# Shaping a minibinder against a secreted Nocardia protein

The target, a secreted Nocardia protein or one domain of it: MINRRLSRIGFLAATAAMALAPVAAAPAHADTPFNAPEVSFNGAGTGAVSATLRNPNDRGACWAEASIGDQRVFFGDSDPLDGYEEPARNDTLAKVGQTVTVTLSGLEPGSTIQVRGGCVNKWEEQFTDFVAITVPTTGTPPATGSFGF

The starting binder, 87 residues long: QASSLSPEQQEAALERFERLAEEFLGRVKDKKQAKKVKKKAERLVKFLEEMMKEAEPEGGGFSPSQSQVFLGRMERFLQRIKYPENQ

Predicted starting complex, target first:
Amino acid sequence: MINRRLSRIGFLAATAAMALAPVAAAPAHADTPFNAPEVSFNGAGTGAVSATLRNPNDRGACWAEASIGDQRVFFGDSDPLDGYEEPARNDTLAKVGQTVTVTLSGLEPGSTIQVRGGCVNKWEEQFTDFVAITVPTTGTPPATGSFGF
Amino acid sequence: QASSLSPEQQEAALERFERLAEEFLGRVKDKKQAKKVKKKAERLVKFLEEMMKEAEPEGGGFSPSQSQVFLGRMERFLQRIKYPENQ
Repeated sequence: MINRRLSRIGFLAATAAMALAPVAAAPAHADTPFNAPEVSFNGAGTGAVSATLRNPNDRGACWAEASIGDQRVFFGDSDPLDGYEEPARNDTLAKVGQTVTVTLSGLEPGSTIQVRGGCVNKWEEQFTDFVAITVPTTGTPPATGSFGF
Repeated sequence: QASSLSPEQQEAALERFERLAEEFLGRVKDKKQAKKVKKKAERLVKFLEEMMKEAEPEGGGFSPSQSQVFLGRMERFLQRIKYPENQ
């Protein structure tokens, strides 16, 4: 059972100078913008998709994920919680300036899934748009639309 | 949408998260898996409470971007454990 009452109740004061609006409506406060990862997705054999992603930021950590139905699945068994605390211990996260390649397996061949990259820092996050990718199949080359023709 | 969250709204969202996470954990048949997911939920709650604590000197409210991060982390965690992949 999750502990309901771990927080301390208190009335709090207003924003610091580093509290920014999402779009950085004050660009001077966003002189080091936080960016989504540079990511590409490719088939990685039957039932598998790979992501190659680079963290272009000077901070934070990045990962790749899929949305299948209304579920979230991470490539390489990444966990954004590790990115918040100690990203150096998770080799599937792309650290500052790092490029990683991670694979998601066990997917239904021929299905379509939604995939994206994300980067996170304590108060910041940026995502690429979801894009659709078709999970590779065996023995049937993609021709003329390929998906069940 | 990109609404700023008051301290009261932050607390309500966290309470909702804890309730939903508990409901989803109750559906997990594998007790070892449920314990692992529960520990991860507790780590997330601790991190979210640290975000709330850091906002205290600034009035406790979140900016729209901070609110998006706060809410988004809970939502994405719930989508991961909503399951049935754990069965």

The target's site includes its N-terminus, a helical patch around Leu81 and Tyr84, the Lys122–Trp123 loop, and strands bearing Arg72, Phe74 and Glu125. All structures here are modelled, and every binding outcome is a prediction from those models, not a measurement.

## Arg43→Lys

The binder's Arg43, in helix 2, rests on target Leu81 and forms salt bridges with Asp82 and Glu85. Does the lysine variant retain less predicted affinity than the starting design?

Yes, it retains less. The binder shifts, and lysine keeps Leu81 and Asp82 but loses Glu85. Arginine's broader charged head probably serves two acids better.

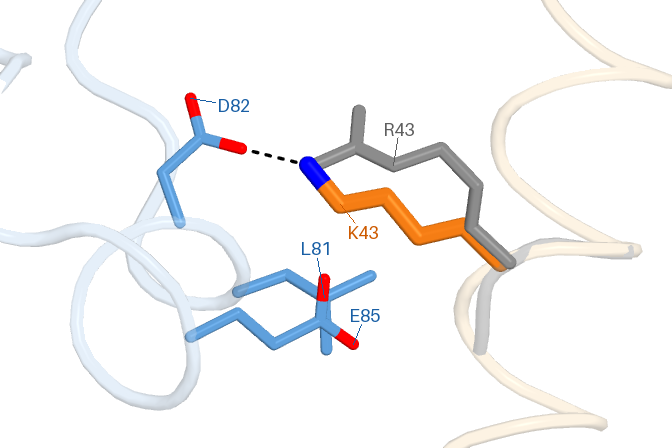
Arg43→Lys near target Leu81, Asp82 and Glu85, with the old side chain gray, the new one orange and target residues blue. The close-ups each come from a single predicted structure, whose polar contacts are dashed; some don't hold up in repeat predictions, and the text doesn't count them.

## Lys38→Trp + Glu49→Ala + Glu54→Lys

In helix 2, Lys38 meets target Met1 and Ile2, Glu49 touches Ser7, and Glu54 pairs with Lys122 and hydrogen-bonds to Trp123. Is modelled binding tighter or looser after these mutations?

Much looser, and no reliable complex emerges. Added bulk at 38 or reversed charge at 54 could be responsible, but neither is tested alone.

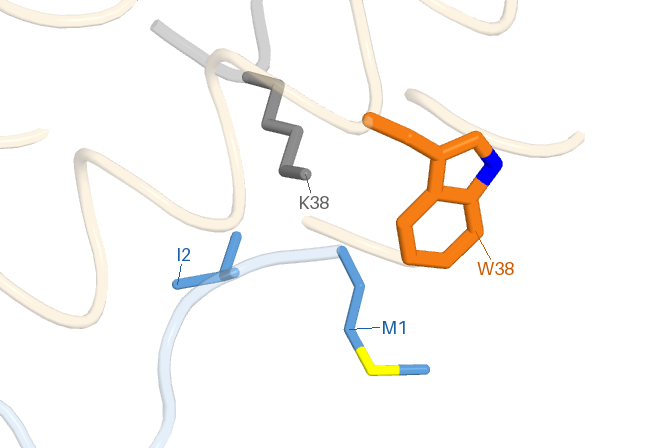
Lys38→Trp beside target Met1 and Ile2.

## Val69→Ile

Val69, in helix 3, lies against target Glu124 and Glu125. Would isoleucine be a step backward in predicted binding?

No, a step forward, and this becomes the best design so far. The binder shifts while isoleucine keeps both partners. Its extra carbon may fill the space more snugly.

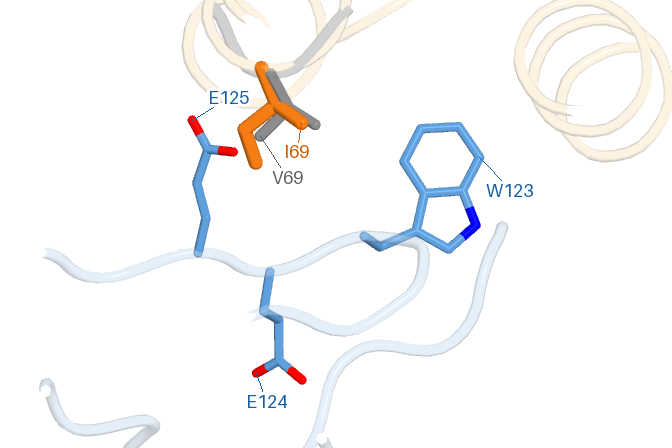
Val69→Ile with target Trp123, Glu124 and Glu125.

## Met51→Lys + Arg80→Ser

Met51, in helix 2, touches target Trp123. Arg80, in helix 3, leans on target Phe74 and pairs with Asp79. How would you describe this pair's impact on predicted binding?

Positive, most likely, and both mutations carry forward. Lys51 keeps Trp123, and Ser80 keeps Phe74 without the salt bridge. As the binder shifts, its Ile69 and Phe70 reach Trp123, and its Gln79 gains a backbone hydrogen bond with target Arg72, though Glu54 loses its partners. The new seating may outweigh those losses, but neither mutation can claim it alone.

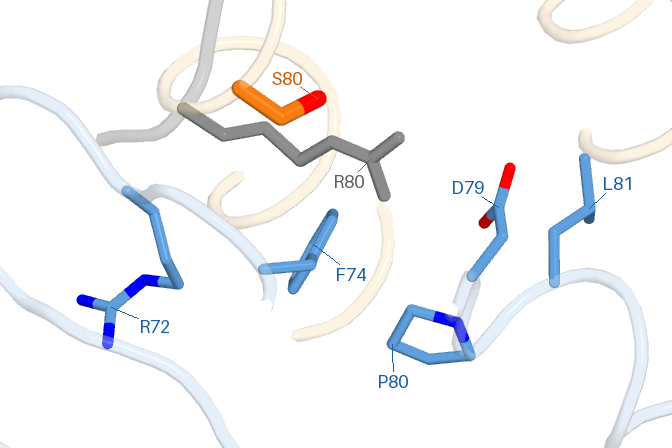
Arg80→Ser near target Arg72, Phe74 and Asp79.

## Gly26→Lys + Gln66→Arg + Gln68→Lys

Gln66, in helix 3, contacts target Trp123, while Gln68 nearby and Gly26 in helix 1 have no lasting partner. Would you expect these mutations to destabilise the complex?

No, it is predicted to be stabilised, and all three join the best design so far. Arg66 stays on Trp123, and neither lysine engages the target. The binder's Arg73 and Ser80 gain backbone-mediated hydrogen bonds to target Asn121 and Gln71, respectively, while Phe70 leaves Trp123. Arginine may suit the aromatic ring, or replacing glycine may firm up helix 1. This round cannot separate the two.

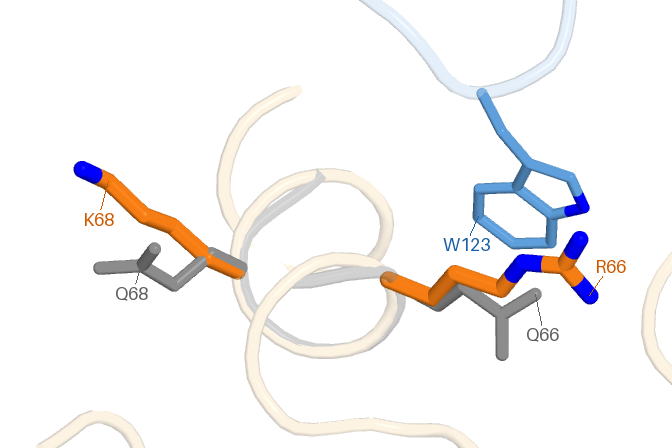
Gln66→Arg + Gln68→Lys with target Trp123.

## Phe47→Arg + Phe62→Met

Phe47, in helix 2, nestles against target Tyr84, Glu85 and Lys122, and Phe62, in a loop, meets Trp123. Can you tell me whether predicted binding gets worse or better?

Far worse, with no dependable placement of the binder. Two aromatic rings leave the interface together, and either loss could matter.

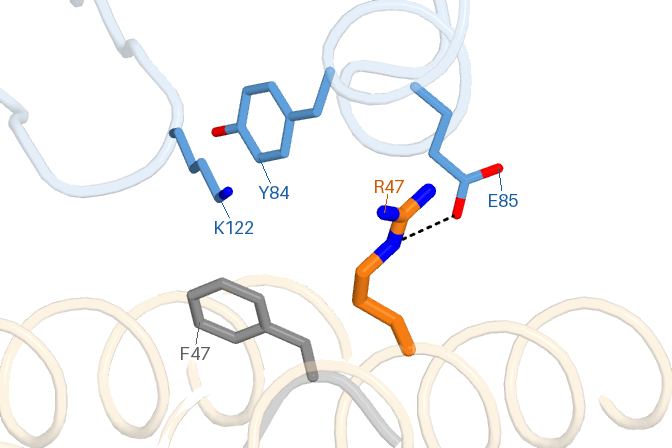
Phe47→Arg among target Tyr84, Glu85 and Lys122.

## Lys40→Asp + Ile69→Asn + Phe77→Ile

Lys40, in helix 2, pairs with target Asp79 and touches Leu81. Ile69 covers Trp123, Glu124 and Glu125, while Phe77, in helix 3, makes no regular target contact. Does this variant retain less predicted affinity than the best design so far?

Yes, far less, and the model cannot dock it convincingly. Asp40 could repel target Asp79, and Asn69 gives up nonpolar surface, but the three effects remain entangled.

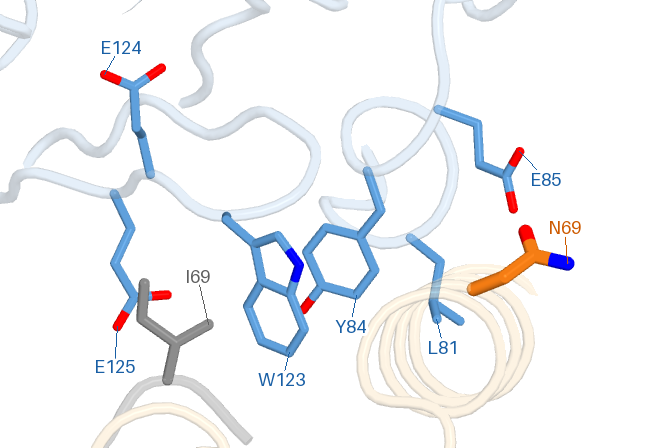
Ile69→Asn with target Trp123, Glu124 and Glu125.

## Leu44→Met + Phe47→Arg + Phe77→Asp

Leu44, in helix 2, sits on target Leu81 and Tyr84, beside Phe47's patch. Phe77 has no steady partner. Tighter or looser binding in the model?

Far looser, with no trustworthy arrangement to inspect. Putting charges in place of two phenylalanines may disturb both interface and fold.

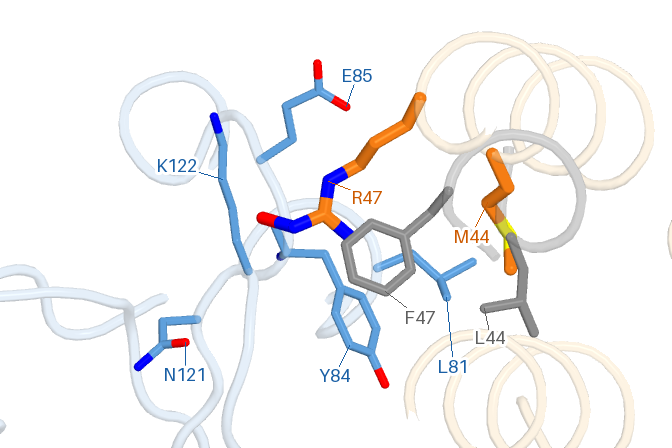
Phe47→Arg + Leu44→Met near target Leu81, Tyr84, Glu85 and Lys122.

## Phe47→Arg

Here only the binder's ring against target Tyr84, Glu85 and Lys122 is replaced. Would that be a step backward?

Yes, predicted binding worsens greatly. The binder shifts and Arg47 keeps only Glu85. The binder's Arg73 and Ser80 also lose hydrogen bonds to target Glu124 and Gln71. This mutation alone suffices for a large loss, probably because a flexible, charged chain cannot reproduce the ring's fit against Tyr84 and Lys122.

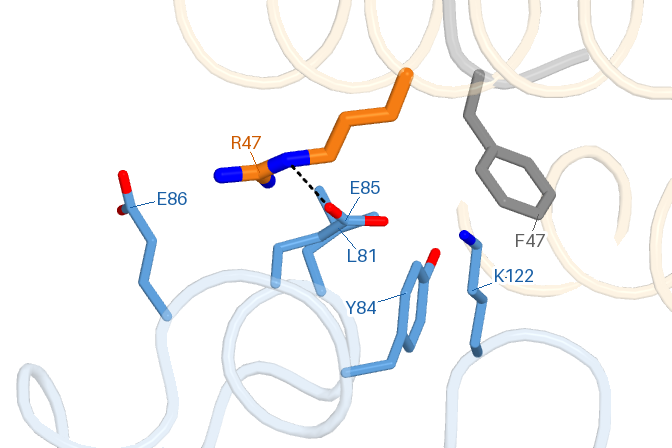
Phe47→Arg with target Tyr84, Glu85, Glu86 and Lys122.

## Ser4→Ala + Phe47→Arg + Pro57→Glu

The binder's Ser4 and Pro57 lie in loops without lasting target contacts, while Phe47 spans target Tyr84, Glu85 and Lys122. What impact would you expect on binding?

Strongly negative, the model suggests. Ala4 and Glu57 stay unengaged. Arg47 forms a salt bridge with Glu85, which apparently cannot repay the lost packing on Tyr84 and Lys122.

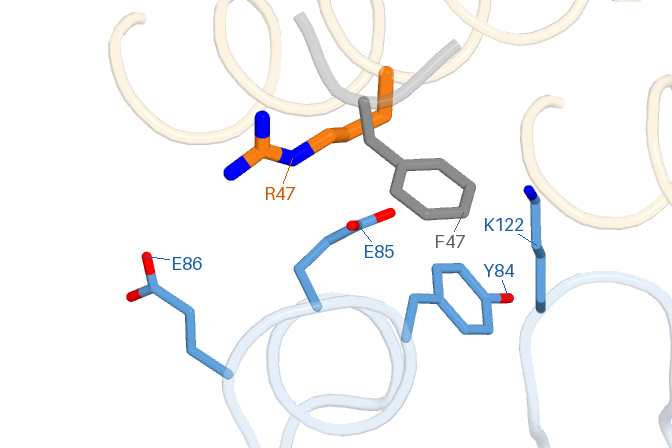
Phe47→Arg beside target Tyr84, Glu85 and Lys122.

## Val45→Lys + Phe47→Arg + Phe77→Asp

Of these three binder residues, only Phe47 consistently touches the target, at its Tyr84 patch. Val45 sits two places earlier in helix 2. Would you expect the complex to be destabilised?

Yes, severely, and no credible bound structure is predicted. Arg47 is already costly alone, so Lys45's own effect is unknown.

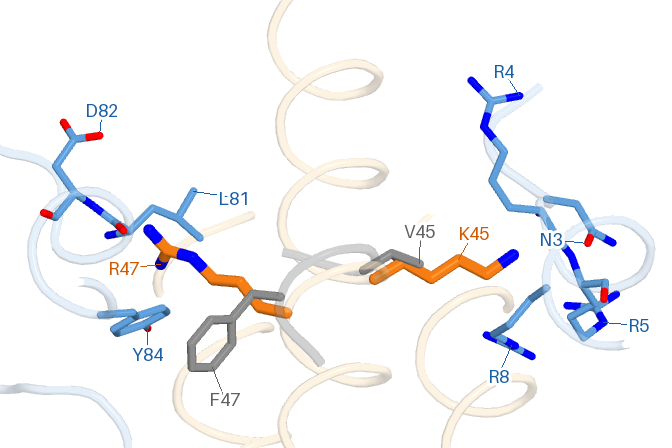
Phe47→Arg + Val45→Lys with target residues including Arg8, Leu81 and Tyr84.

## Leu44→Met + Phe47→Arg + Pro57→Glu

Leu44 and Phe47 share target Tyr84, while Pro57 has no regular partner. Does predicted binding get worse or better?

Much worse. Met44 keeps only Leu81, and Glu57 grazes target Thr15. Arg47 pairs with both Glu85 and Glu86, yet neither it nor Met44 holds Tyr84. Even two salt bridges seem a poor trade for that packing.

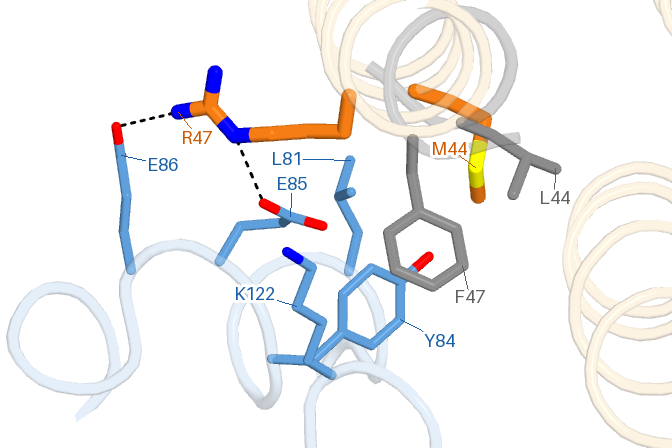
Phe47→Arg + Leu44→Met near target Leu81, Tyr84, Glu85 and Glu86.

## Phe77→Asp

Phe77 sits in the binder's helix 3 without a steady hold on the target. Does aspartate there leave less predicted affinity?

Yes, far less, and the binder finds no reliable position. Direct contacts do not explain this. The ring may support the binder's core, a job for which a short, charged side chain is poorly suited.

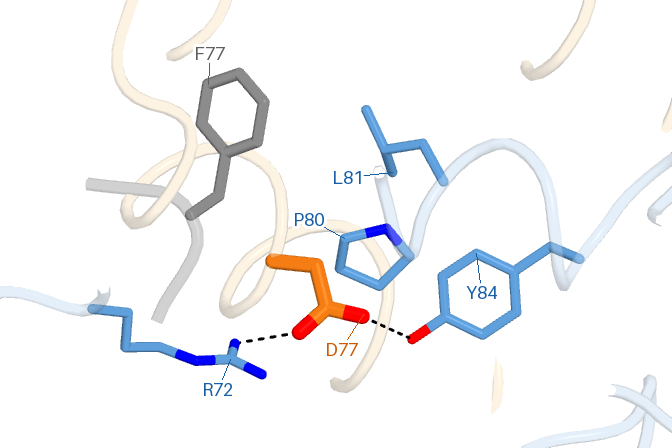
Phe77→Asp with target Arg72, Pro80, Leu81 and Tyr84.

## Ser6→Thr + Phe77→Asp

Neither Ser6, in the binder's opening loop, nor Phe77 maintains a target contact. Tighter or looser predicted binding with this pair?

Much looser, again without a convincing complex. Asp77 does this alone, and Thr6 offers no evident rescue.

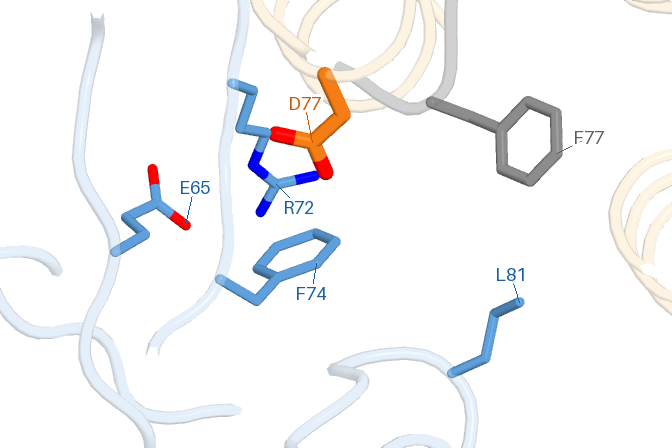
Phe77→Asp with target Glu65, Arg72, Phe74 and Leu81.

## Ile81→Leu

The binder's Ile81, in helix 3, has no lasting target partner. Would leucine be a step backward in the model?

No, more like standing still, and the mutation is not kept. The new leucine brushes target Gln71. The binder's Lys82 gains contact with Gln71 but loses its bridge to Asp70, and Ser80 loses its hydrogen bond. These changes may roughly cancel.

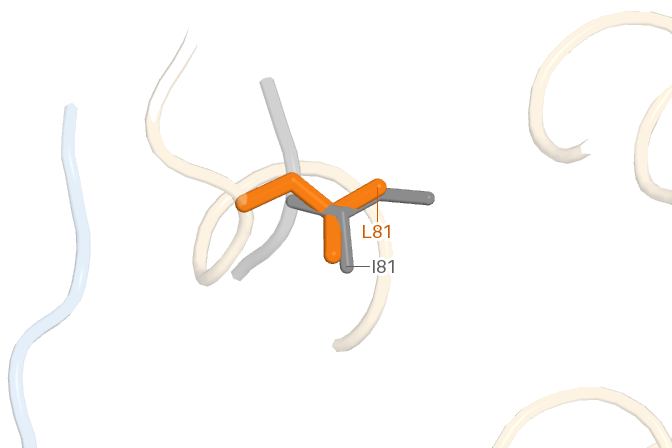
Close-up of the binder's Ile81→Leu.

## Leu44→Met + Phe47→Arg

Together, Leu44 and Phe47 cover target Leu81, Tyr84, Glu85 and Lys122. How would you describe the predicted impact of replacing both?

Negative, most likely. The binder shifts, Met44 keeps only Leu81, and Arg47 touches Glu85 while approaching the like charge of target Arg89. The binder's Lys40 also loses Asp79. The drop is milder than with Arg47 alone, which the contacts do not explain.

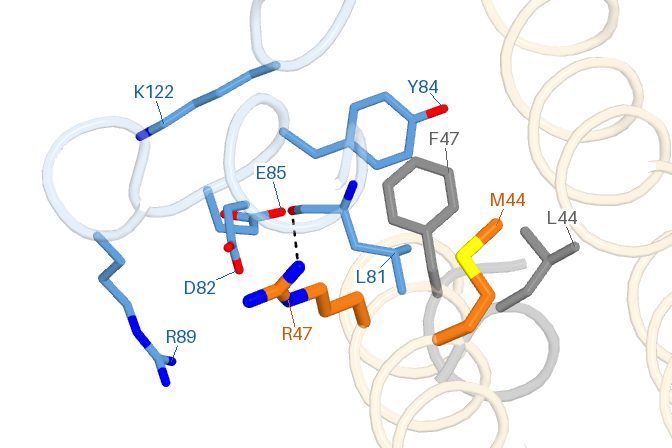
Phe47→Arg + Leu44→Met near target Leu81, Tyr84, Glu85 and Arg89.

## Glu8→Ala + Phe47→Arg

Glu8, in helix 1, makes no regular target contact, while Phe47 fills the patch at target Tyr84, Glu85 and Lys122. Would you expect this pair to destabilise the complex?

Yes, greatly, according to the model. The binder shifts, Ala8 stays unengaged, and Arg47 bridges to Glu85 but lacks the ring's other partners. Lost packing is again the likely cause.

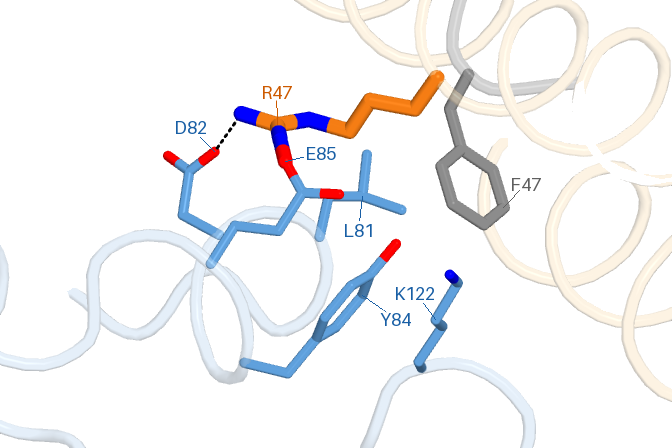
Phe47→Arg among target Leu81, Tyr84, Glu85 and Lys122.

## What this target wants

The best design overall carries Gly26→Lys + Met51→Lys + Gln66→Arg + Gln68→Lys + Val69→Ile + Arg80→Ser. It is predicted to bind far better than the start, with a confidently modelled interface.

Its sequence: QASSLSPEQQEAALERFERLAEEFLKRVKDKKQAKKVKKKAERLVKFLEEKMKEAEPEGGGFSPSRSKIFLGRMERFLQSIKYPENQ

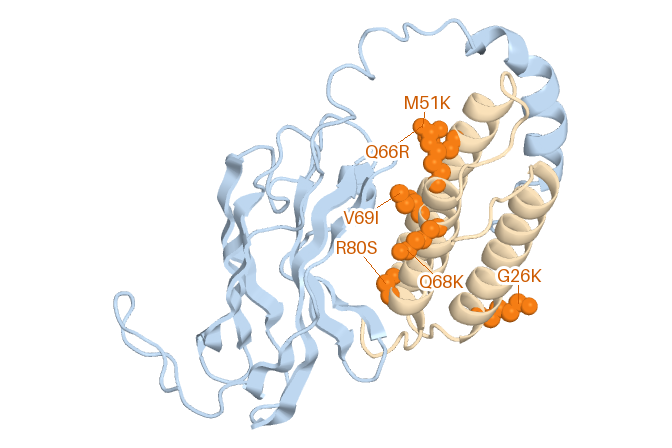
The final complex, with the target pale blue, the binder pale orange and side chains that differ from the start as orange spheres.

The predictions favor nonpolar packing around target Tyr84, supplied by the binder's Leu44 and especially Phe47. Beside it, the target's Asp79 and Asp82 meet Lys40 and Arg43, with arginine preferred to lysine at 43.

Target Trp123 is surrounded by the binder's Lys51, Phe62, Arg66 and Ile69. Isoleucine is favored over valine at 69, while Lys51, Arg66 and the small Ser80 are supported only in combinations. Though not individually tested, the binder's Arg73 and Arg76 supply positive charge to target Glu125, Gln79 pairs with Arg72's backbone, and Lys38 holds the target's N-terminus.

The predictions argue most strongly against arginine at binder position 47, even when it gains salt bridges, and against aspartate at 77, where phenylalanine seems to matter without steadily touching the target.